The target is a nucleotidyltransferase family protein from Enterococcaceae.

Target sequence: MTEEEIKELLLENEQLVDLFKIIEQLALSDCWLCAGTIRNFIWNHLSGRTGMDHLNDVDVIFFDPAPSYEETVNLETQLKEEHPEFRWELKNERNMHLHNPKTAPYEDCYDAVSKFPETCTAIAVRMEKGKLELMAPHGVDDLVNFVVRPTPHFMEHDARKKIYQERVSKKQWQKIWPQLTVKEVEKQSGGLL

Starting binder: GVTVEDLYEVLEALRDEISDKSFDHQFFSPEEIIKDKSIDEARKLVIDIARIYGLSYLLKNIE

Modelled complex:
């Protein structure tokens, strides 16, 4: 599947289109639906599952230096109250480098997404003026071929490699999608993590 | 003063509140938050993380 074919597929799902519209109406700067909602939908479709199967988590990112932490939390709470059918996370990527060891503040959401733990997770979409935009800093080939591999950022340091390995071990994605290939990583000393 | 054990206690409470969310691109590692940092650096980071999640009420022993 190409990026254009992915966008066409996402637009065919009425629940996702409703979700894109909710997110567009937030009117936040550099605002995207990202990560597992998109990845899991594509893996479900390619596996012959219902696309929204096991899919109620919604990750929304934006980039704005202006709002306080508390203003973002308040907006997330309103979103959860207005649309309780989903489990929302709304985060300002201006602040989220704090979770990522030895990571400088992000420049925008493209930069933040490029530094997600896996290339298949480093994907985002937004609806803008009736058109769906897709952002995939590392392309979509790993996603559509069922490959789980760290992003270059997560390969640069042993601390980030360890997080990748613990994350893929904990997520147990192969229980849902047994065709997944999960790539192992080496420590800088040549050992497996 | 604030100790490493105080910070771990707060981080475990934060992890308990956050872990049921299952947010996909986020990860939370108490060890990495504290590792290779002074107590004051780690404390400031823990405070910021709690504020990001709206969990500042858990900070009472390290503010």
């Amino acid at each position: 599947m190409t990026e254009e074919e992915i966008k066409e597929l996402l637009l065919e799902n009425e629940q996702l289109v409703d979700l894109f519209k909710i997110i567009e109406q937030l009117a936040l700067s550099d605002c995207w639906l990202c990560a597992g909602t998109i990845r899991n939908f594509i893996w479900n479709h390619l596996s012959g599952r219902t696309g929204m199967d096991h899919l109620n988590d919604v990750d929304v990112i934006f980039f704005d230096p202006a709002p306080s932490y508390e203003e973002t939390v308040n907006l997330e709470t309103q979103l959860k109250e207005e649309h309780p059918e989903f489990r929302w996370e709304l985060k300002n990527e201006r602040n989220m480098h704090l979770h990522n060891p030895k990571t400088a503040p992000y420049e925008d959401c493209y930069d933040a997404v490029s530094k997600f733990p896996e290339t298949c997770t480093a994907i985002a979409v937004r609806m803008e003026k009736g058109k769906l935009e897709l952002m995939a800093p590392h392309g979509v080939d790993d996603l559509v071929n069922f490959v789980v591999r760290p992003t270059p950022h997560f390969m640069e340091h042993d601390a980030r490699k360890k997080i990748y390995q613990e994350r893929v071990s904990k997520k147990q994605w192969q229980k849902i999608w047994p065709q997944l290939t999960v790539k192992e990583v080496e420590k800088q000393s040549g050992g497996l993590l | 003063g604030v100790t490493v054990e105080d910070l771990y206690e707060v981080l475990e409470a934060l992890r308990d509140e956050i872990s049921d969310k299952s947010f996909d691109h986020q990860f939370f590692s108490p060890e990495e938050i504290i590792k290779d940092k002074s107590i004051d650096e780690a404390r400031k980071l823990v405070i910021d993380i709690a504020r990001i999640y709206g969990l500042s009420y858990l900070l009472k022993n390290i503010e």

All structures and binding effects here, however believable, are computed rather than measured.

## Design 1

Problem: What does S22D+D24Q+L45Y+R51F do to the starting binder?

Solution: It is predicted to bind far more weakly, so the start remains the current lead. Binder D24 loses salt bridges to target R39, R167 and K171, R51 loses one to target E70, and the pose shifts. New bonds from binder D22 to target R39 and from Y45 to the target's L98 backbone apparently cannot compensate.

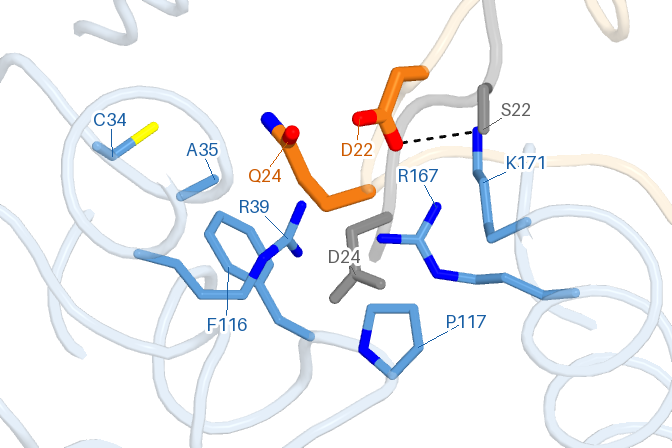
D24Q and S22D near target R39, R167 and K171, with old side chains gray, new ones orange and target residues blue. The close-ups each come from a single predicted structure, whose polar contacts are dashed; the discussion ignores those that don't recur across predictions.

## Design 2

Problem: How does F23S+Q26Y+S29I in the binder's loop fare?

Solution: Predicted affinity is higher, making this the current lead. Binder S23 trades phenylalanine's packing for a hydrogen bond to target E89. Y26 lays its ring against target K91, M96 and H99 and hydrogen-bonds to E93, where glutamine only grazed the surface. I29 adds packing against target K162, I163 and E166. Any of the three could contribute.

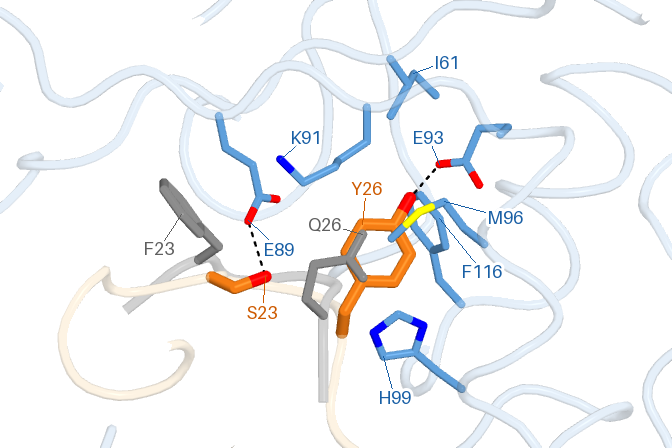
Q26Y and F23S beside target E89, K91, E93, M96 and H99.

## Design 3

Problem: What happens with F28Y+L45Q+I52W+G54D?

Solution: These mutations are expected to hurt badly, and no reliable pose emerges. In the current lead, binder I52 on helix 3 nestles among target Y69, K91, N95 and M96. Tryptophan may be too bulky there, but the cause is uncertain.

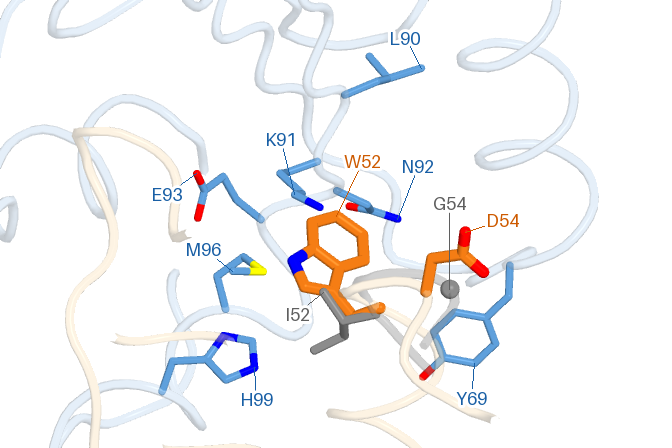
I52W and G54D near target Y69, K91 and M96.

## Design 4

Problem: What does the single loop mutation F28Q do?

Solution: It is predicted to destabilize the complex. Binder F28 rests against target H99, whereas glutamine leaves that ring and only brushes target E166. The lost ring contact is a likely cost.

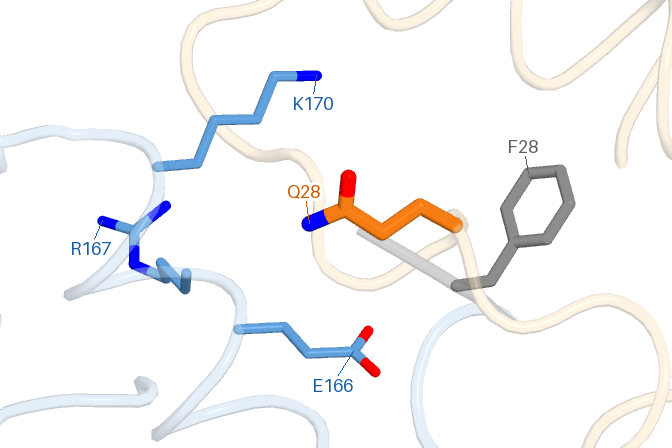
F28Q near target E166, R167 and K170.

## Design 5

Problem: How does K21F+E32R+R51S compare with the current lead?

Solution: Predicted affinity is much lower, with no trustworthy pose. Serine cannot keep binder R51's salt bridge to target E70, and arginine at binder position 32, on helix 2, might repel nearby target K162. Both explanations are tentative.

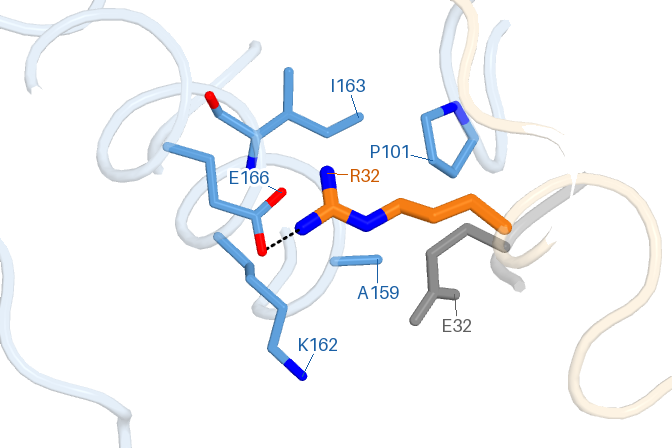
E32R near target A159 and K162.

## Design 6

Problem: What if Y26Q restores the original loop residue?

Solution: The binder is predicted to bind more weakly. Glutamine still hydrogen-bonds to target E93 and touches M96, but loses the packing on K91 and H99. This isolated reversal suggests that tyrosine's broad ring offers something the hydrogen bond alone cannot.

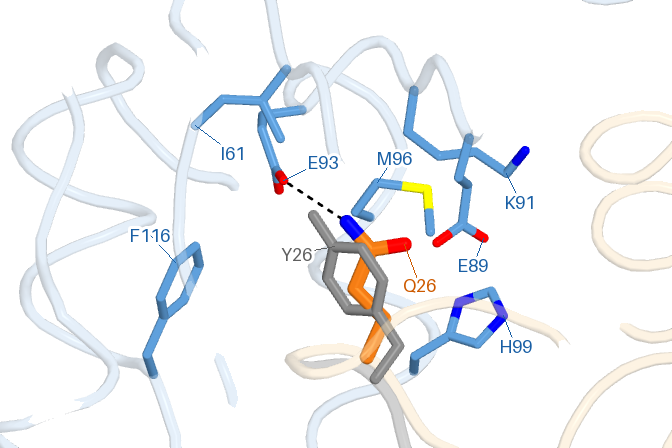
Y26Q beside target K91, E93, M96 and H99.

## Design 7

Problem: What is the effect of K21S+L45M+I52V?

Solution: The combination is predicted to be deleterious. Binder position 21 hardly engages the target either way, and M45 keeps leucine's contact with target L98. Valine, one carbon shorter than binder I52, no longer reaches target N95. Looser packing may matter, though loop contacts change too.

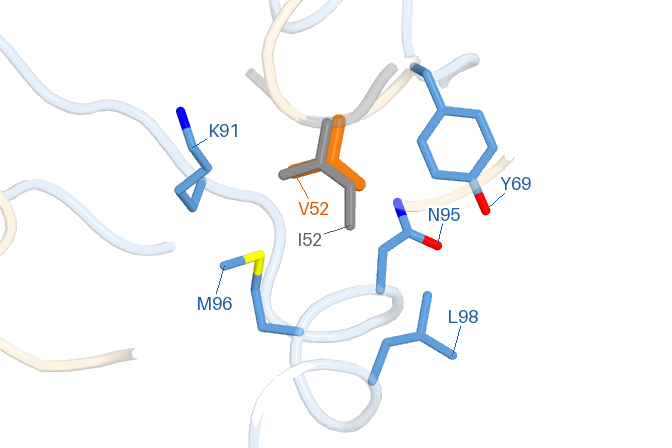
I52V among target Y69, K91, N95 and M96.

## Design 8

Problem: Where does K21L+S23A+D24E+Y26F leave the binder?

Solution: Its predicted affinity is lower. Two binder hydroxyls disappear: that of S23, which bonded to target E89, and that of Y26, which bonded to target E93. F26 also loses most of tyrosine's packing, so a ring alone may not suffice. Binder E24 keeps a salt bridge to target R39 and swaps K171 for R167.

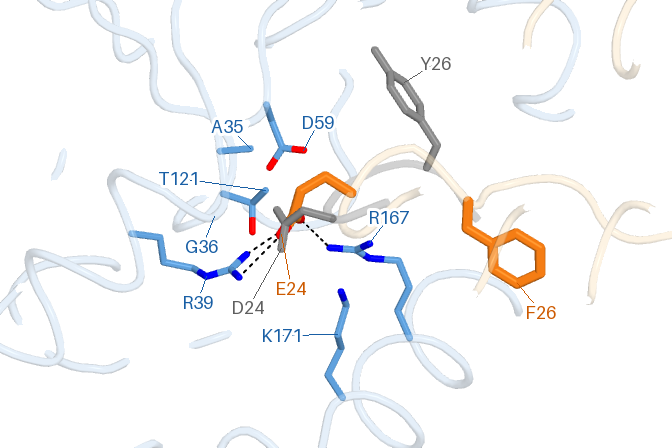
D24E and Y26F, with target R39, D59, R167 and K171.

## Design 9

Problem: What comes of D48W+I52L+G54I, in and just after helix 3?

Solution: It is predicted to destabilize the complex severely, leaving no dependable pose. Binder D48 and I52 both lie against target Y69 in the current lead. Added bulk and altered branching could spoil that fit, but no single mutation can be blamed.

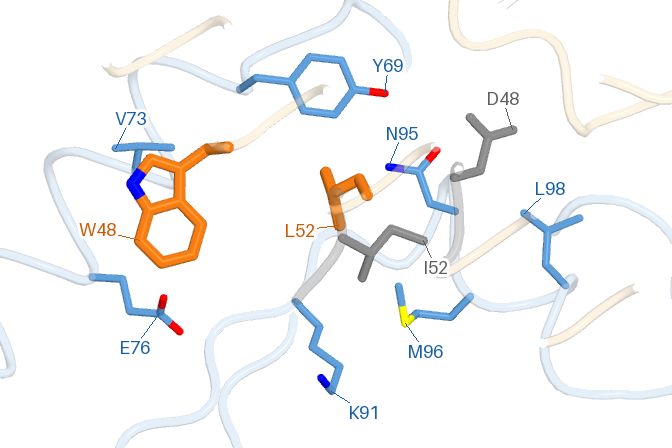
I52L and D48W near target Y69, M96 and L98.

## Design 10

Problem: Does S23Q+D24E+G54L help or hurt?

Solution: It is expected to hurt greatly, and the binder cannot be placed with confidence. Lengthening binder S23 and D24 might disturb their bonds to target E89, R39 and K171. Leucine also removes glycine's backbone freedom just after helix 3.

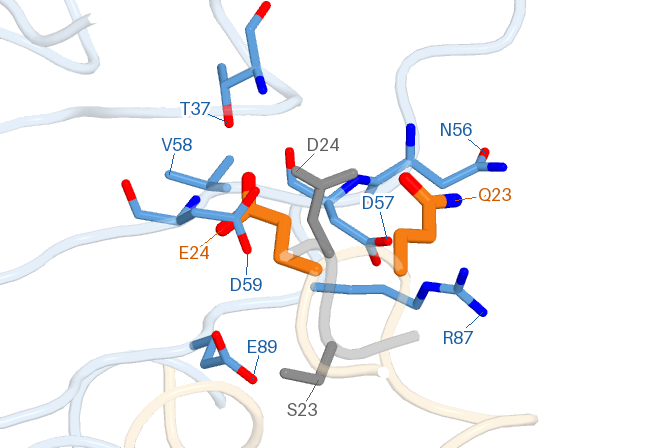
D24E and S23Q, overlaid on the earlier pose, near target D59, R87 and E89.

## Design 11

Problem: How does the complex respond to D24G+F27Q+L45N+I52A?

Solution: Binding is predicted to be weaker. Binder G24 cannot form aspartate's salt bridges, Q27 gives up phenylalanine's packing on the target helix spanning I163 to K170, and A52 retains only target Y69. The cost may be spread across all three sites.

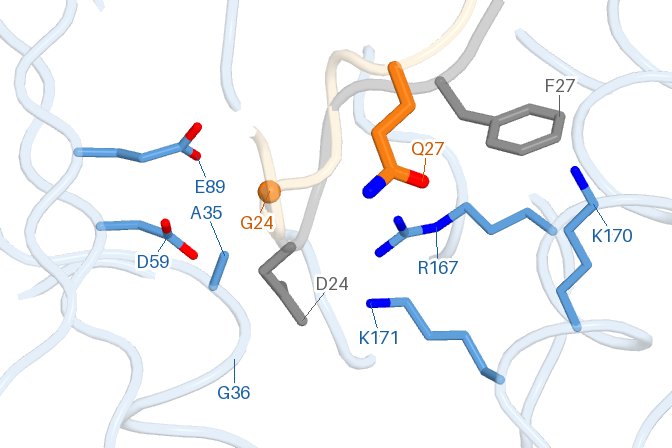
D24G and F27Q, with target D59, R167 and K170.

## Design 12

Problem: What does F27L do on its own?

Solution: This loop mutation is predicted to stabilize the complex and becomes the current lead. Leucine keeps target E166 and R167 but loses I163 and K170, so its own contacts do not explain the gain. It may let the binder settle differently: binder S22 now hydrogen-bonds to target E89, D48 bonds to target Y69, and I33 meets target P101.

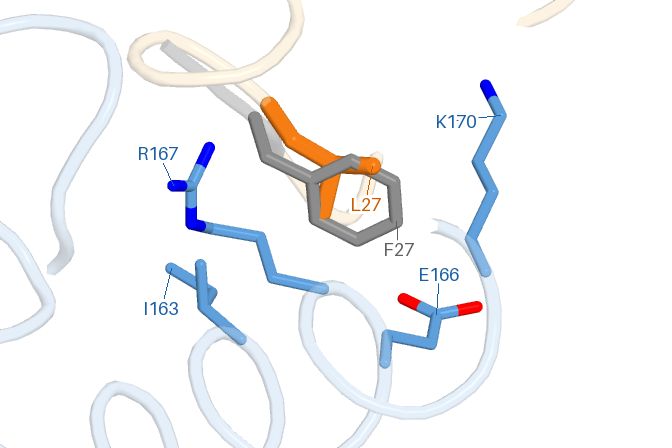
F27L beside target I163, E166, R167 and K170.

## Design 13

Problem: How does S22V+S23F+Y53N fare?

Solution: Predicted affinity is far lower. Removing both binder serines ends their side-chain hydrogen bonds to target E89, an acid suited to hydroxyl partners, although F23 does pack there. Binder N53 keeps tyrosine's hydrogen bond to target H99 but loses its packing on K91 and H99.

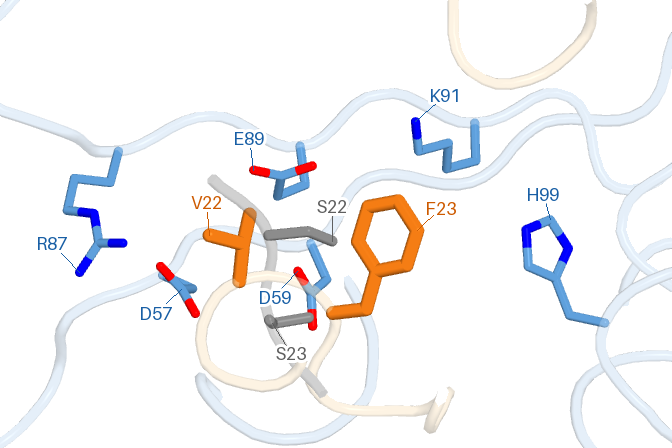
S23F and S22V near target D59, E89 and K91.

## Design 14

Problem: What follows from S22A+Y26W+I29T?

Solution: The set is predicted to be strongly deleterious. Binder A22 cannot hydrogen-bond to target E89, and T29 loses nearly all of isoleucine's packing. W26 moves toward target F116, P117 and F154, abandoning the bond to E93. A large ring with many neighbors is no guarantee of a better fit.

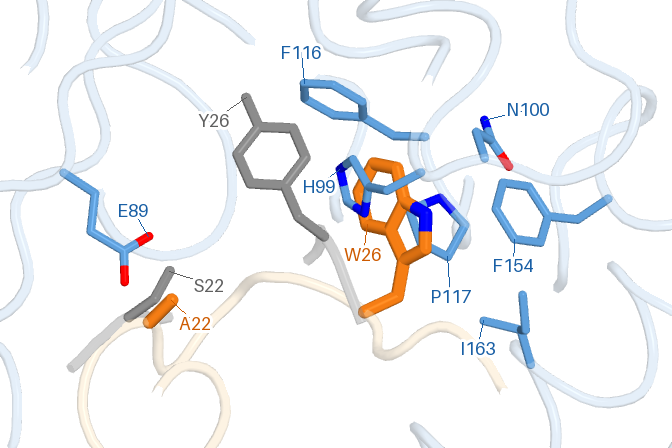
Y26W and S22A, with target E89, H99, F116 and F154.

## Design 15

Problem: What changes with Y26S+I29L+R51H?

Solution: The design is predicted to bind more weakly. Binder S26 keeps a hydroxyl but seems too short to reach target E93 or replace the ring. L29 loses target E166, while H51 stays on target Y69 without arginine's salt bridge to E70.

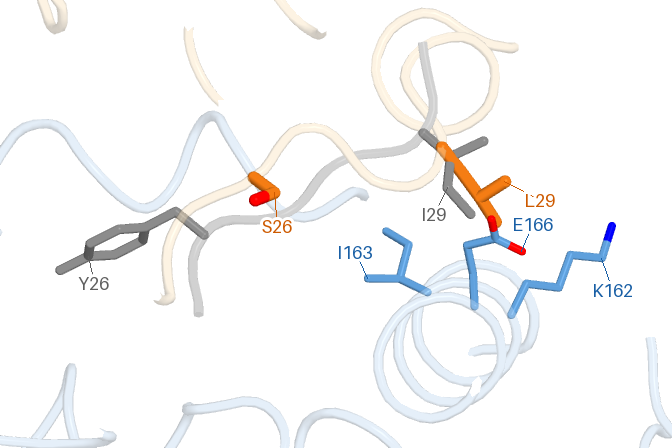
Y26S and I29L, with target K162, I163 and E166.

## Design 16

Problem: What is the effect of S22V alone?

Solution: Predicted affinity drops sharply. Valine has no hydroxyl to replace binder S22's hydrogen bond to target E89, and binder Y26 also slips off target K91. That bond may help position the loop, and this mutation could account for much of design 13's result.

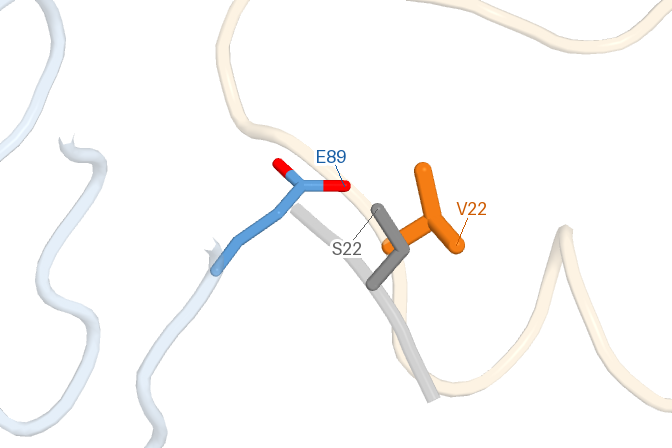
S22V beside target E89.

## Design 17

Problem: How does S22Y+H25K+I33L+S38T compare with the current lead?

Solution: It is predicted to be beneficial and takes over as the current lead. Binder Y22 retains a hydroxyl, now bonded to target E76, and packs against E89. K25 preserves histidine's contacts with target A35, D59 and F116 while adding a salt bridge to E89. On helix 2, L33 touches target H99 as well as P101, whereas T38 makes no lasting contact. Their individual contributions are unresolved.

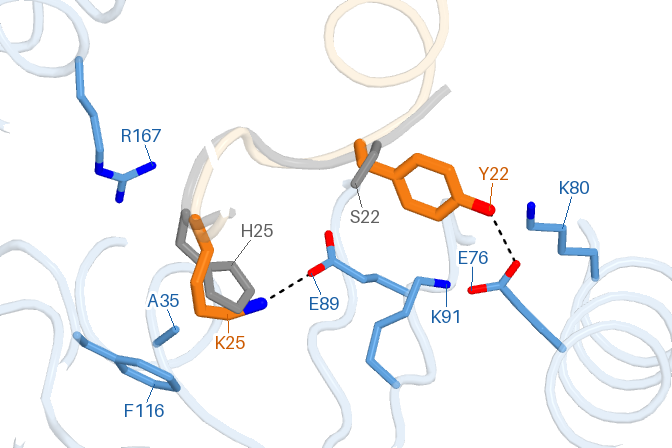
H25K and S22Y near target A35, E76, E89 and F116.

## What this target wants

Design 17 is the best overall, carrying the mutations of designs 2 and 12 forward. It has a confident modelled interface and is predicted to bind far more tightly than the start.

Final binder: GVTVEDLYEVLEALRDEISDKYSDKYLFIPEELIKDKTIDEARKLVIDIARIYGLSYLLKNIE

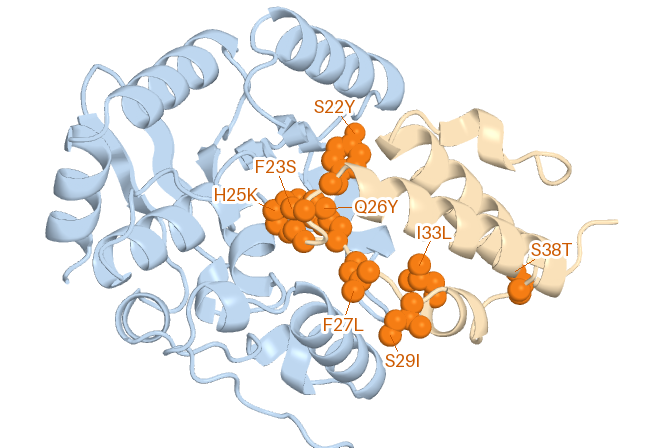
The final complex, with the target pale blue, the binder pale orange and changed side chains as orange spheres.

The predictions favor a binder loop that offers hydrogen-bond donors and positive charge to the target's acids. That means serine or tyrosine at binder position 22, serine at 23 and lysine at 25, facing target E76 and E89. At binder position 26 they favor tyrosine, whose ring packs while its hydroxyl reaches target E93. Nonpolar side chains complete the loop: L27 and I29 against the target helix around E166, and F28 against target H99. Single mutations support the choices at 22, 26, 27 and 28 most directly.

They also favor keeping binder D24 near the target's basic residues and leaving helix 3 intact, with L45 on target L98, D48 and I52 on Y69, R51 paired with E70, and Y53 on H99. That evidence is less direct, since these positions changed only in groups.

The clearest things to avoid in the binder are valine at 22 and glutamine at 26 or 28. Resizing I52, removing the charge at 24 or 51, and replacing G54 also appeared only in designs predicted to bind more weakly.